The target is a transcriptional regulator of the TraR/DksA family.

Target sequence: MNDRKAELETLRADLKARLSRFEAHQHREGGALDKDFEEQATQTQNDEVVDSLETETRTELAQIERALERINNGVGDECETCGEAIDPRRLQVLPYTTLCVDCAED

Starting minibinder: GKEEIEKIIKEIRKYTRKGRKLAEHPIVLELFSKKERRRLIDRKDFQQEVIDNPPYNAEIIGPVAEEAKGVALIIDAIEDLIEEIKSQ

Backbone model:
């Protein structure tokens, strides 16, 4: 439990730093005037990679924030859908989850 | 430069080599949903695509390396569990 919270706080800081780098990249890309057609095509492909990573990073960060909120409320080891205990081994390998494996299936 | 980006690509390759077959291990099948297992595979496949076709942009390669390291940490946690179970 205590190790999980500290791990999530470290992950949160890492992901926030990653988002800051993506925001700096997007501002530069949005304001850049490209003179080279080949460079422009390369930048478009890079934008797709950055957009994908940014979306995944924002999603993971939201999951971490929700898990930390539940830990702080004393229910971090309970499935948010069914209320059953989440397997501690699952929490070890997926510290940001709020769902037991059955509910994660949908 | 190019040499710095090549160094980062080597780092990504190091992290990406781990654990591709772990998605079929009984403990992973028990502890991960089908969707979560697919996502882990997709994250590794994405890293492999970057290795095979590097964008040669340090602002992109750095975050990809961080993502690869994150996946490797999950794999390490899984391997630790497998080893713990074997020792019991």
């Amino acid at each position: 439990m205590n190790d999980r919270k500290a791990e999530l706080e470290t992950l949160r800081a890492d992901l926030k730093a990653r988002l800051s780098r993506f925001e700096a990249h997007q501002h530069r890309e949005g304001g850049a005037l490209d003179k080279d057609f080949e460079e422009q095509a390369t930048q478009t492909q890079n934008d797709e990679v950055v957009d994908s990573l940014e979306t995944e990073t924002r999603t993971e960060l939201a999951q971490i924030e929700r898990a930390l909120e539940r830990i702080n409320n004393g229910v971090g080891d309970e499935c948010e859908t069914c209320g059953e205990a989440i397997d501690p081994r699952r929490l070890q390998v997926l510290p940001y989850t709020t769902l037991c494996v059955d509910c994660a299936e949908d | 430069g190019k040499e710095e980006i090549e160094k980062i690509i080597k780092e990504i390759r190091k992290y990406t080599r781990k654990g591709r077959k772990l998605a079929e291990h009984p403990i992973v099948l028990e502890l991960f949903s089908k969707k979560e297992r697919r996502r882990l595979i997709d994250r590794k496949d994405f890293q492999q695509e970057v290795i095979d076709n590097p964008p040669y942009n340090a602002e992109i390669i750095g975050p990809v390396a961080e993502e690869a390291k994150g996946v490797a940490l999950i794999i390490d946690a899984i391997e630790d569990l497998i080893e713990e179970i074997k020792s019991q």

Every structure and outcome here is a computed prediction, unconfirmed by experiment.

## Design 1

Q: In the starting binder, the first incumbent, Glu36 forms a salt bridge with target Arg90, and Ala77 rests against target Val93. If I introduce E36F/A77V, does predicted binding go down?

A: Yes, it drops sharply. The variant has no reliable pose, so contacts cannot explain the loss, though phenylalanine cannot keep the salt bridge.

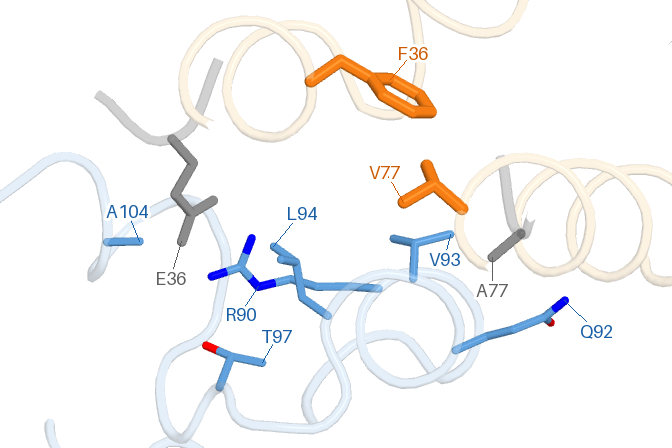
E36F/A77V laid onto the incumbent's pose, with old side chains gray, new ones orange and target residues, including Arg90 and Val93, blue. Throughout, dashed lines are the polar contacts of just the one model drawn; a bond that most other predictions lack is treated as absent in the text.

## Design 2

Q: Binder Glu36 pairs with target Arg90, and binder Glu66 with target Arg18 and Arg21. Is E36T/E66K predicted to be the better binder?

A: No, it is predicted far worse. Binder Thr36 only grazes target Leu94, while Lys66 brings positive charge beside target Arg18. Losing salt bridges at both sites probably hurts.

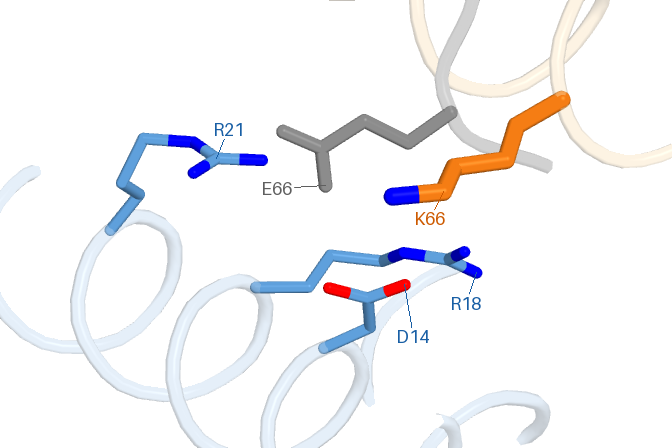
E66K beside target Asp14, Arg18 and Arg21.

## Design 3

Q: Binder Leu31 nestles against target Asp87, Arg89 and Arg90, and Glu66 bridges target Arg18 and Arg21. Claim: L31M/E66R and the incumbent are predicted to bind about equally. True or false?

A: False; the variant is predicted worse. Methionine keeps leucine's contacts, so suspicion falls on repulsion between binder Arg66 and target Arg21.

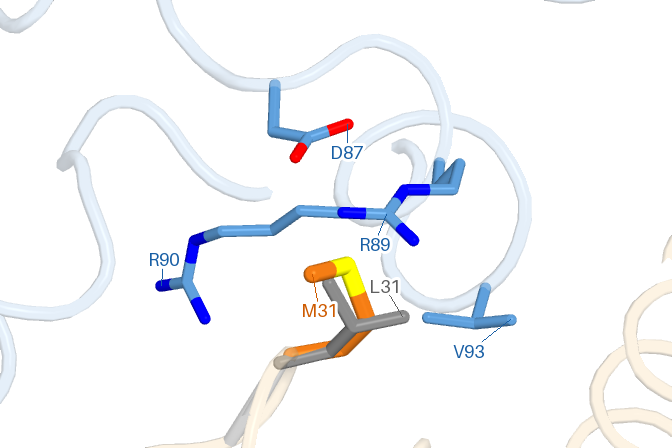
L31M with target Asp87, Arg89 and Arg90.

## Design 4

Q: Binder Glu30 pairs with target Arg89, and Leu31 lies against target Asp87, Arg89 and Arg90. If I introduce E30R/L31G, does modelled binding go down?

A: Yes, steeply. Binder Arg30 merely brushes target Val101. Binder Gly31 keeps a backbone hydrogen bond to target Arg90, which apparently cannot make up for the missing packing and salt bridge.

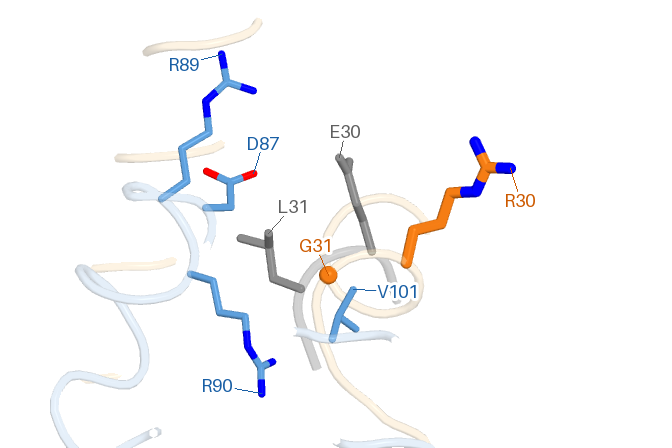
E30R/L31G near target Asp87, Arg89, Arg90 and Val101.

## Design 5

Q: On the binder's fourth helix, Glu66 bridges target Arg18 and Arg21, and Leu81 touches target Arg89, Gln92 and Val93. Is E66W/L81W predicted to bind better?

A: No, much worse. Binder Trp66 lies against both of its predecessor's partners, and Trp81 hydrogen-bonds to target Gln92 but loses Val93. Bulk seems a poor substitute for charge pairing, though either change could be responsible.

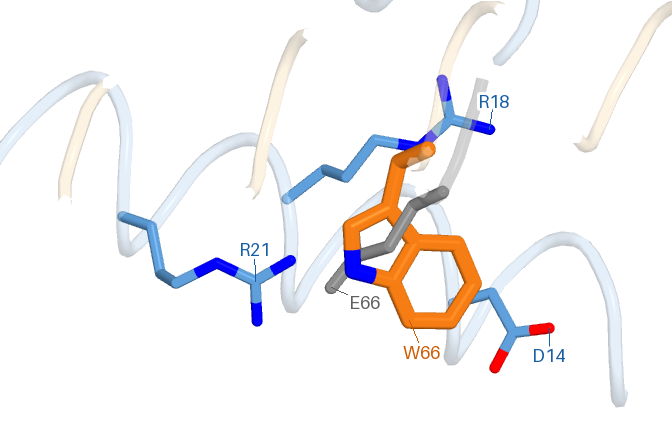
E66W with target Asp14, Arg18 and Arg21.

## Design 6

Q: E36A/E66R replaces the binder glutamates paired with target Arg90, Arg18 and Arg21. Claim: predicted binding stays about equal. True or false?

A: False; it is predicted far worse. No dependable pose emerges, so blaming the lost acids is only an inference.

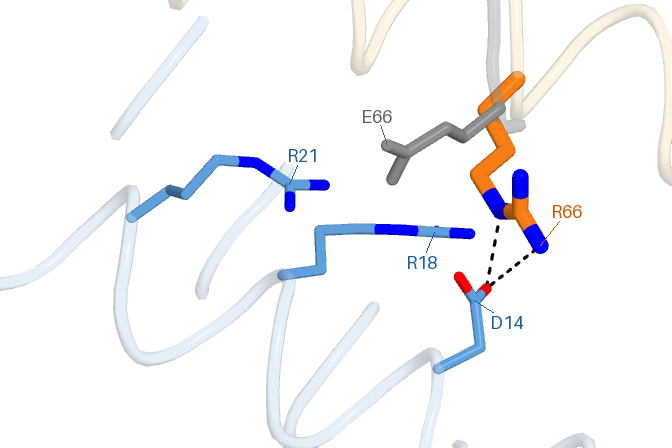
E66R near target Asp14, Arg18 and Arg21.

## Design 7

Q: Binder Leu81 touches target Arg89, Gln92 and Val93, while binder Ile85 has no consistent partner. If I introduce L81I/I85M, does predicted binding go down?

A: No, it holds steady, and the incumbent stays. Binder Ile81 keeps target Arg89 and Gln92, and Met85 just reaches that arginine. This helix end seems to tolerate modest hydrophobic swaps.

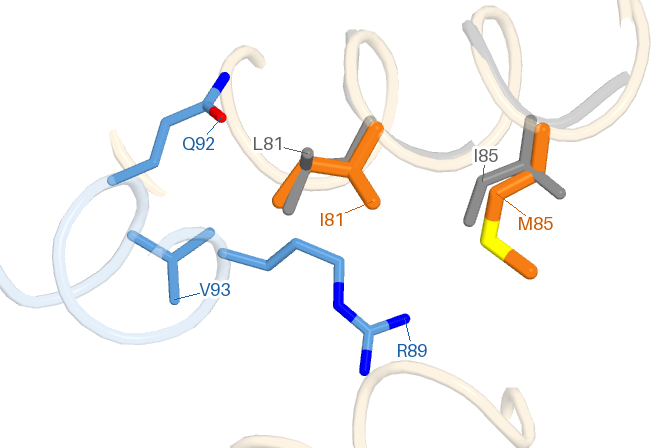
L81I/I85M with target Arg89, Gln92 and Val93.

## Design 8

Q: In the binder's loops, Phe32 sits against target Val93 and Leu94, and Tyr56 makes no lasting contact. Is F32L/Y56K predicted to be the better binder?

A: Yes, predicted better, and it becomes the incumbent. Binder Leu32 keeps target Leu94, and Lys56 grazes target Asn46. Binder Arg43, Phe46 and Asn53 gain contacts with target Glu56, Ser52 and Gln45, respectively. The two changes may let the binder settle more snugly.

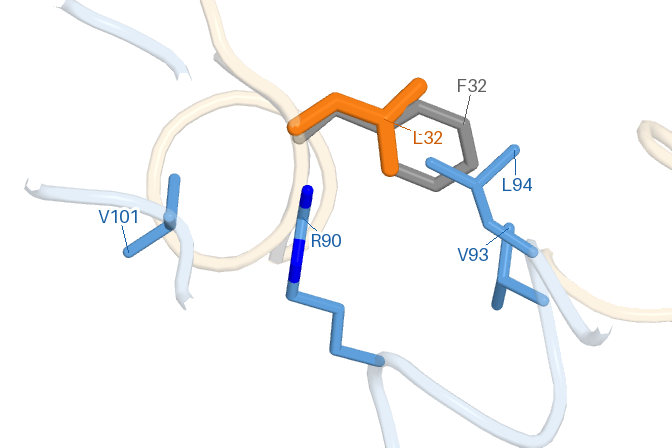
F32L beside target Val93 and Leu94.

## Design 9

Q: Binder Leu32 and Val64 touch target Leu94 and Leu53, respectively. Claim: L32Y/V64E and the new incumbent are predicted to bind about equally. True or false?

A: False; predicted binding is far worse. Binder Tyr32 adds a hydrogen bond to the backbone of target Val93, but Glu64 scarcely reaches target Leu53, and contacts elsewhere vanish. A charge facing leucine, a bulkier loop residue, or both may disturb the fit.

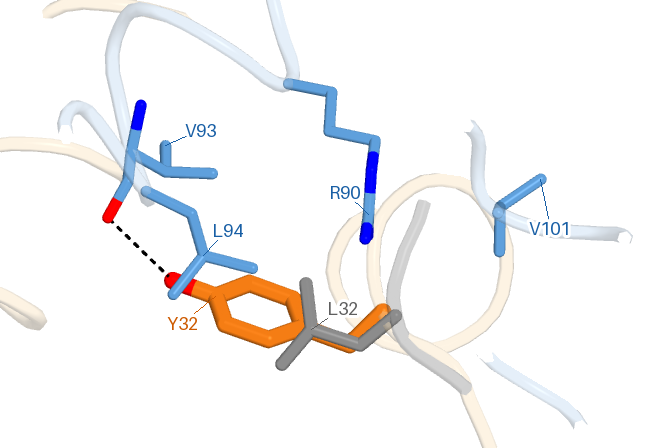
L32Y beside target Val93 and Leu94.

## Design 10

Q: Binder Glu36 contacts target Arg90 and Leu94, and Ile60 fits among target His25, Asn46, Val49 and Val50. If I introduce E36D/I60T, does computed binding go down?

A: Yes, it drops. Aspartate preserves glutamate's contacts, whereas binder Thr60 trades its packing for a hydrogen bond to target Asn46. The lost hydrophobic contact is the likelier cause.

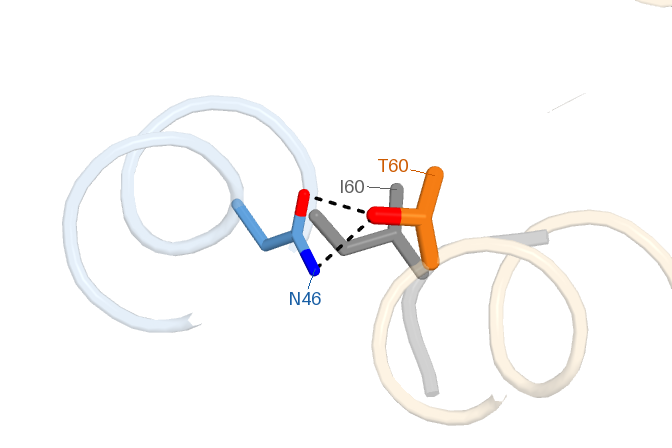
I60T beside target Asn46, with the old binder laid onto the new pose.

## Design 11

Q: Binder Glu36 pairs with target Arg90, and Ile78 leans on target Val93. Is E36P/I78V predicted to bind better?

A: No, far worse. There is no trustworthy pose to interpret, but proline removes the charge and may distort the binder's third helix.

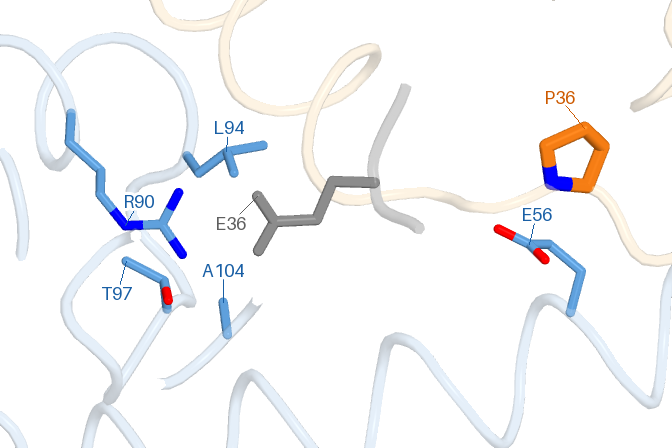
E36P laid onto the incumbent's pose, near target Arg90 and Leu94.

## Design 12

Q: Binder Ile61 has no regular partner, while Glu66 bridges target Arg18 and Arg21. Claim: I61E/E66I matches the incumbent in predicted binding. True or false?

A: False; it is predicted worse. Binder Glu61 finds no partner either, and Ile66 touches target Arg18 without offsetting its charge, which plausibly contributes to the decline.

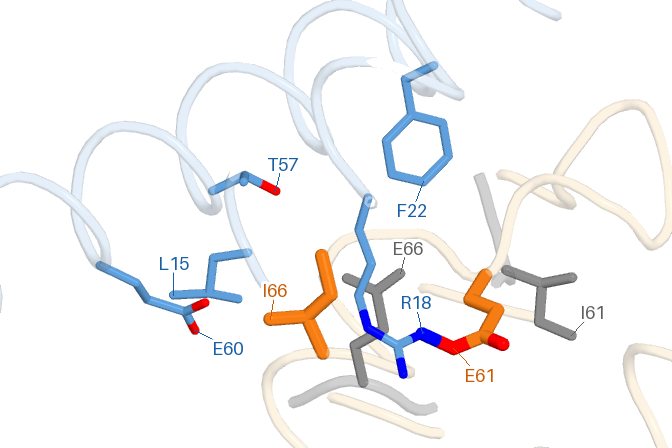
I61E/E66I near target Arg18 and Phe22, with the old binder laid onto the new pose.

## Design 13

Q: Binder Leu32 meets target Leu94, and Leu81 meets target Arg89 and Gln92. If I introduce L32Q/L81M, does predicted binding go down?

A: Yes, heavily. Both new residues keep those partners, so local contacts do not explain it. Polar glutamine may suit target Leu94 poorly, and some distant contacts also slip.

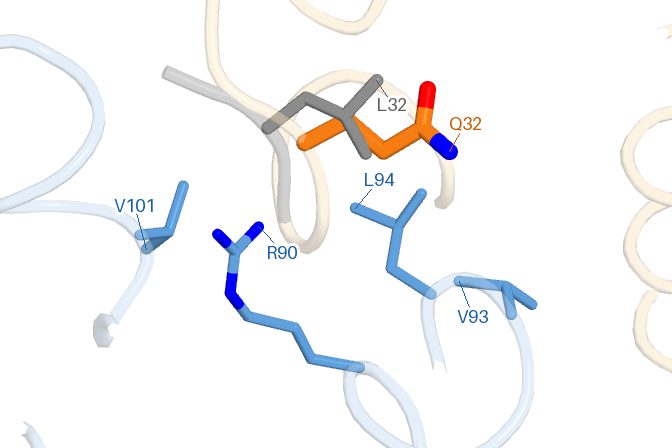
L32Q beside target Val93 and Leu94.

## Design 14

Q: Binder Pro63 rests on target Arg18 and Phe22, while Glu66 pairs with target Arg18 and Arg21. Is P63K/E66M predicted to be the better binder?

A: No, predicted worse. Binder Lys63 keeps only target Phe22, and Met66 only target Arg18. Adding a positive charge while removing a negative one probably suits this basic patch badly.

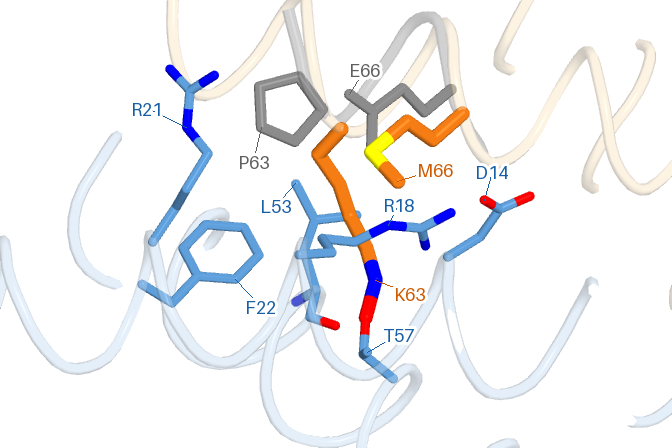
P63K/E66M with target Arg18, Arg21 and Phe22.

## Design 15

Q: Binder Ile27 brushes target Arg89, and Glu66 bridges target Arg18 and Arg21. Claim: I27V/E66M and the incumbent are expected to bind about equally. True or false?

A: False; the variant is predicted far worse. Binder Val27 loses touch with the target, and Met66 lies against target Asp14, Arg18 and Arg21. Neutral packing again seems unable to replace salt bridges, though the smaller valine may also matter.

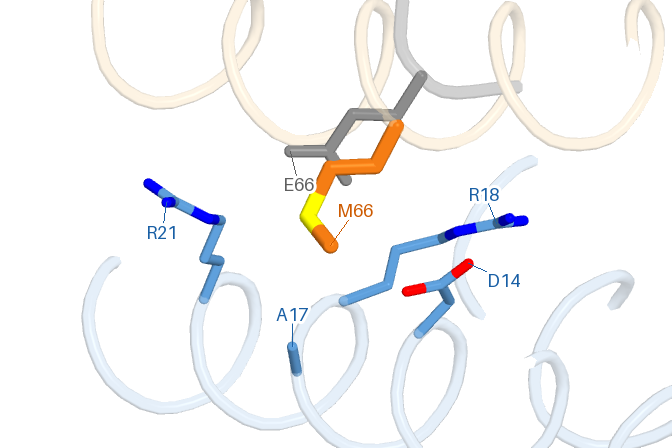
E66M with target Asp14, Arg18 and Arg21.

## Design 16

Q: Binder Arg43 hydrogen-bonds to target Ser52 and pairs with target Glu56, while Ile60 sits among target His25, Asn46, Val49 and Val50. If I introduce R43Q/I60Q, does modelled binding go down?

A: Yes, it drops. Binder Gln43 holds no steady contact, and binder Gln60 only skims polar neighbours, leaving the target's valines. Lost charge pairing and lost packing may both count.

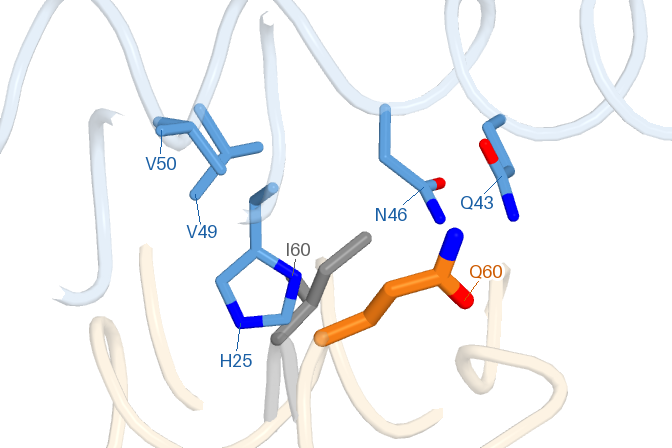
I60Q among target His25, Asn46, Val49 and Val50.

## Design 17

Q: Binder Pro63 touches target Arg18 and Phe22, while binder Glu67 touches target Leu53 near the like-charged target Glu56. Is P63E/E67D predicted to bind better?

A: Yes, predicted better, and both changes carry forward. Binder Glu63 keeps target Phe22 and takes over the salt bridges to target Arg18 and Arg21 from binder Glu66, adding a backbone hydrogen bond to Arg18. The shorter binder Asp67 keeps target Leu53 without crowding Glu56. Better charge placement at either position could explain the gain.

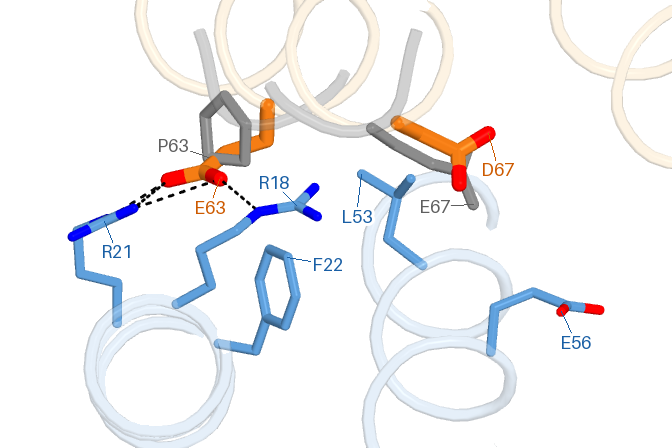
P63E/E67D with target Arg18, Arg21, Phe22, Leu53 and Glu56.

## Design 18

Q: Binder Leu32 touches target Leu94, and binder Gln47 has no stable partner. Claim: L32F/Q47L and the incumbent are predicted to bind about equally. True or false?

A: False; the variant is predicted worse. Binder Phe32 regains target Val93, binder Leu47 finds no partner, and binder Ile74 loses target Leu94. Together with design 8, this suggests that leucine fits the loop better, though neither design isolates it.

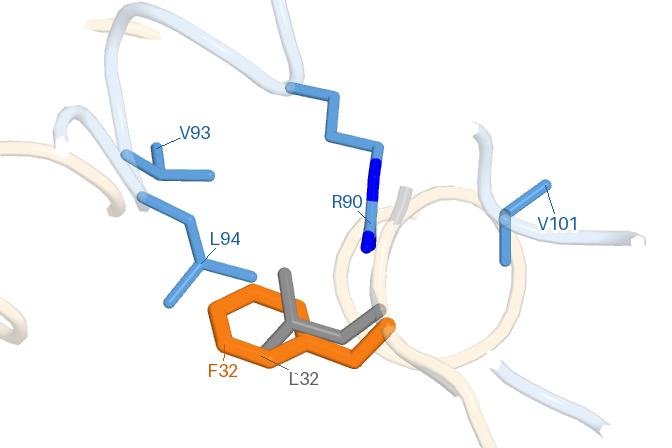
L32F beside target Val93 and Leu94.

## What the predictions favor

The best design carries F32L/Y56K/P63E/E67D and is predicted to bind far better than the start, with a confidently modelled interface.

Final sequence: GKEEIEKIIKEIRKYTRKGRKLAEHPIVLELLSKKERRRLIDRKDFQQEVIDNPPKNAEIIGEVAEDAKGVALIIDAIEDLIEEIKSQ

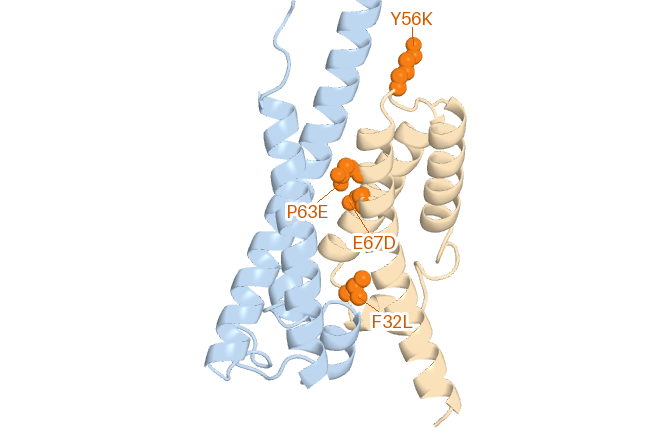
The final complex, with the target pale blue, the binder pale orange and changed side chains as orange spheres.

Because the changes come in pairs, lessons about single positions are inferences. The predictions favor acids facing the target's arginines: binder Glu30 at Arg89, Glu36 at Arg90, and Glu63 at Arg18 and Arg21. Every replacement of binder Glu66 loses, though all precede the arrival of Glu63. Basic binder residues answer the target's acids, with Arg39 at Glu56, Arg43 at Glu60 and Lys56 at Glu38.

They also favor hydrophobic packing: binder Leu31 and Leu32 around target Arg90 and Leu94, binder Phe46, Ile60 and Val64 along target Val49, Val50 and Leu53, and binder Ala77 and Ile78 on target Val93. They disfavor positive charge at binder positions 30, 63 and 66, loss of the acid at 36, aromatic or polar side chains at 32, and polar replacements at 60 and 64.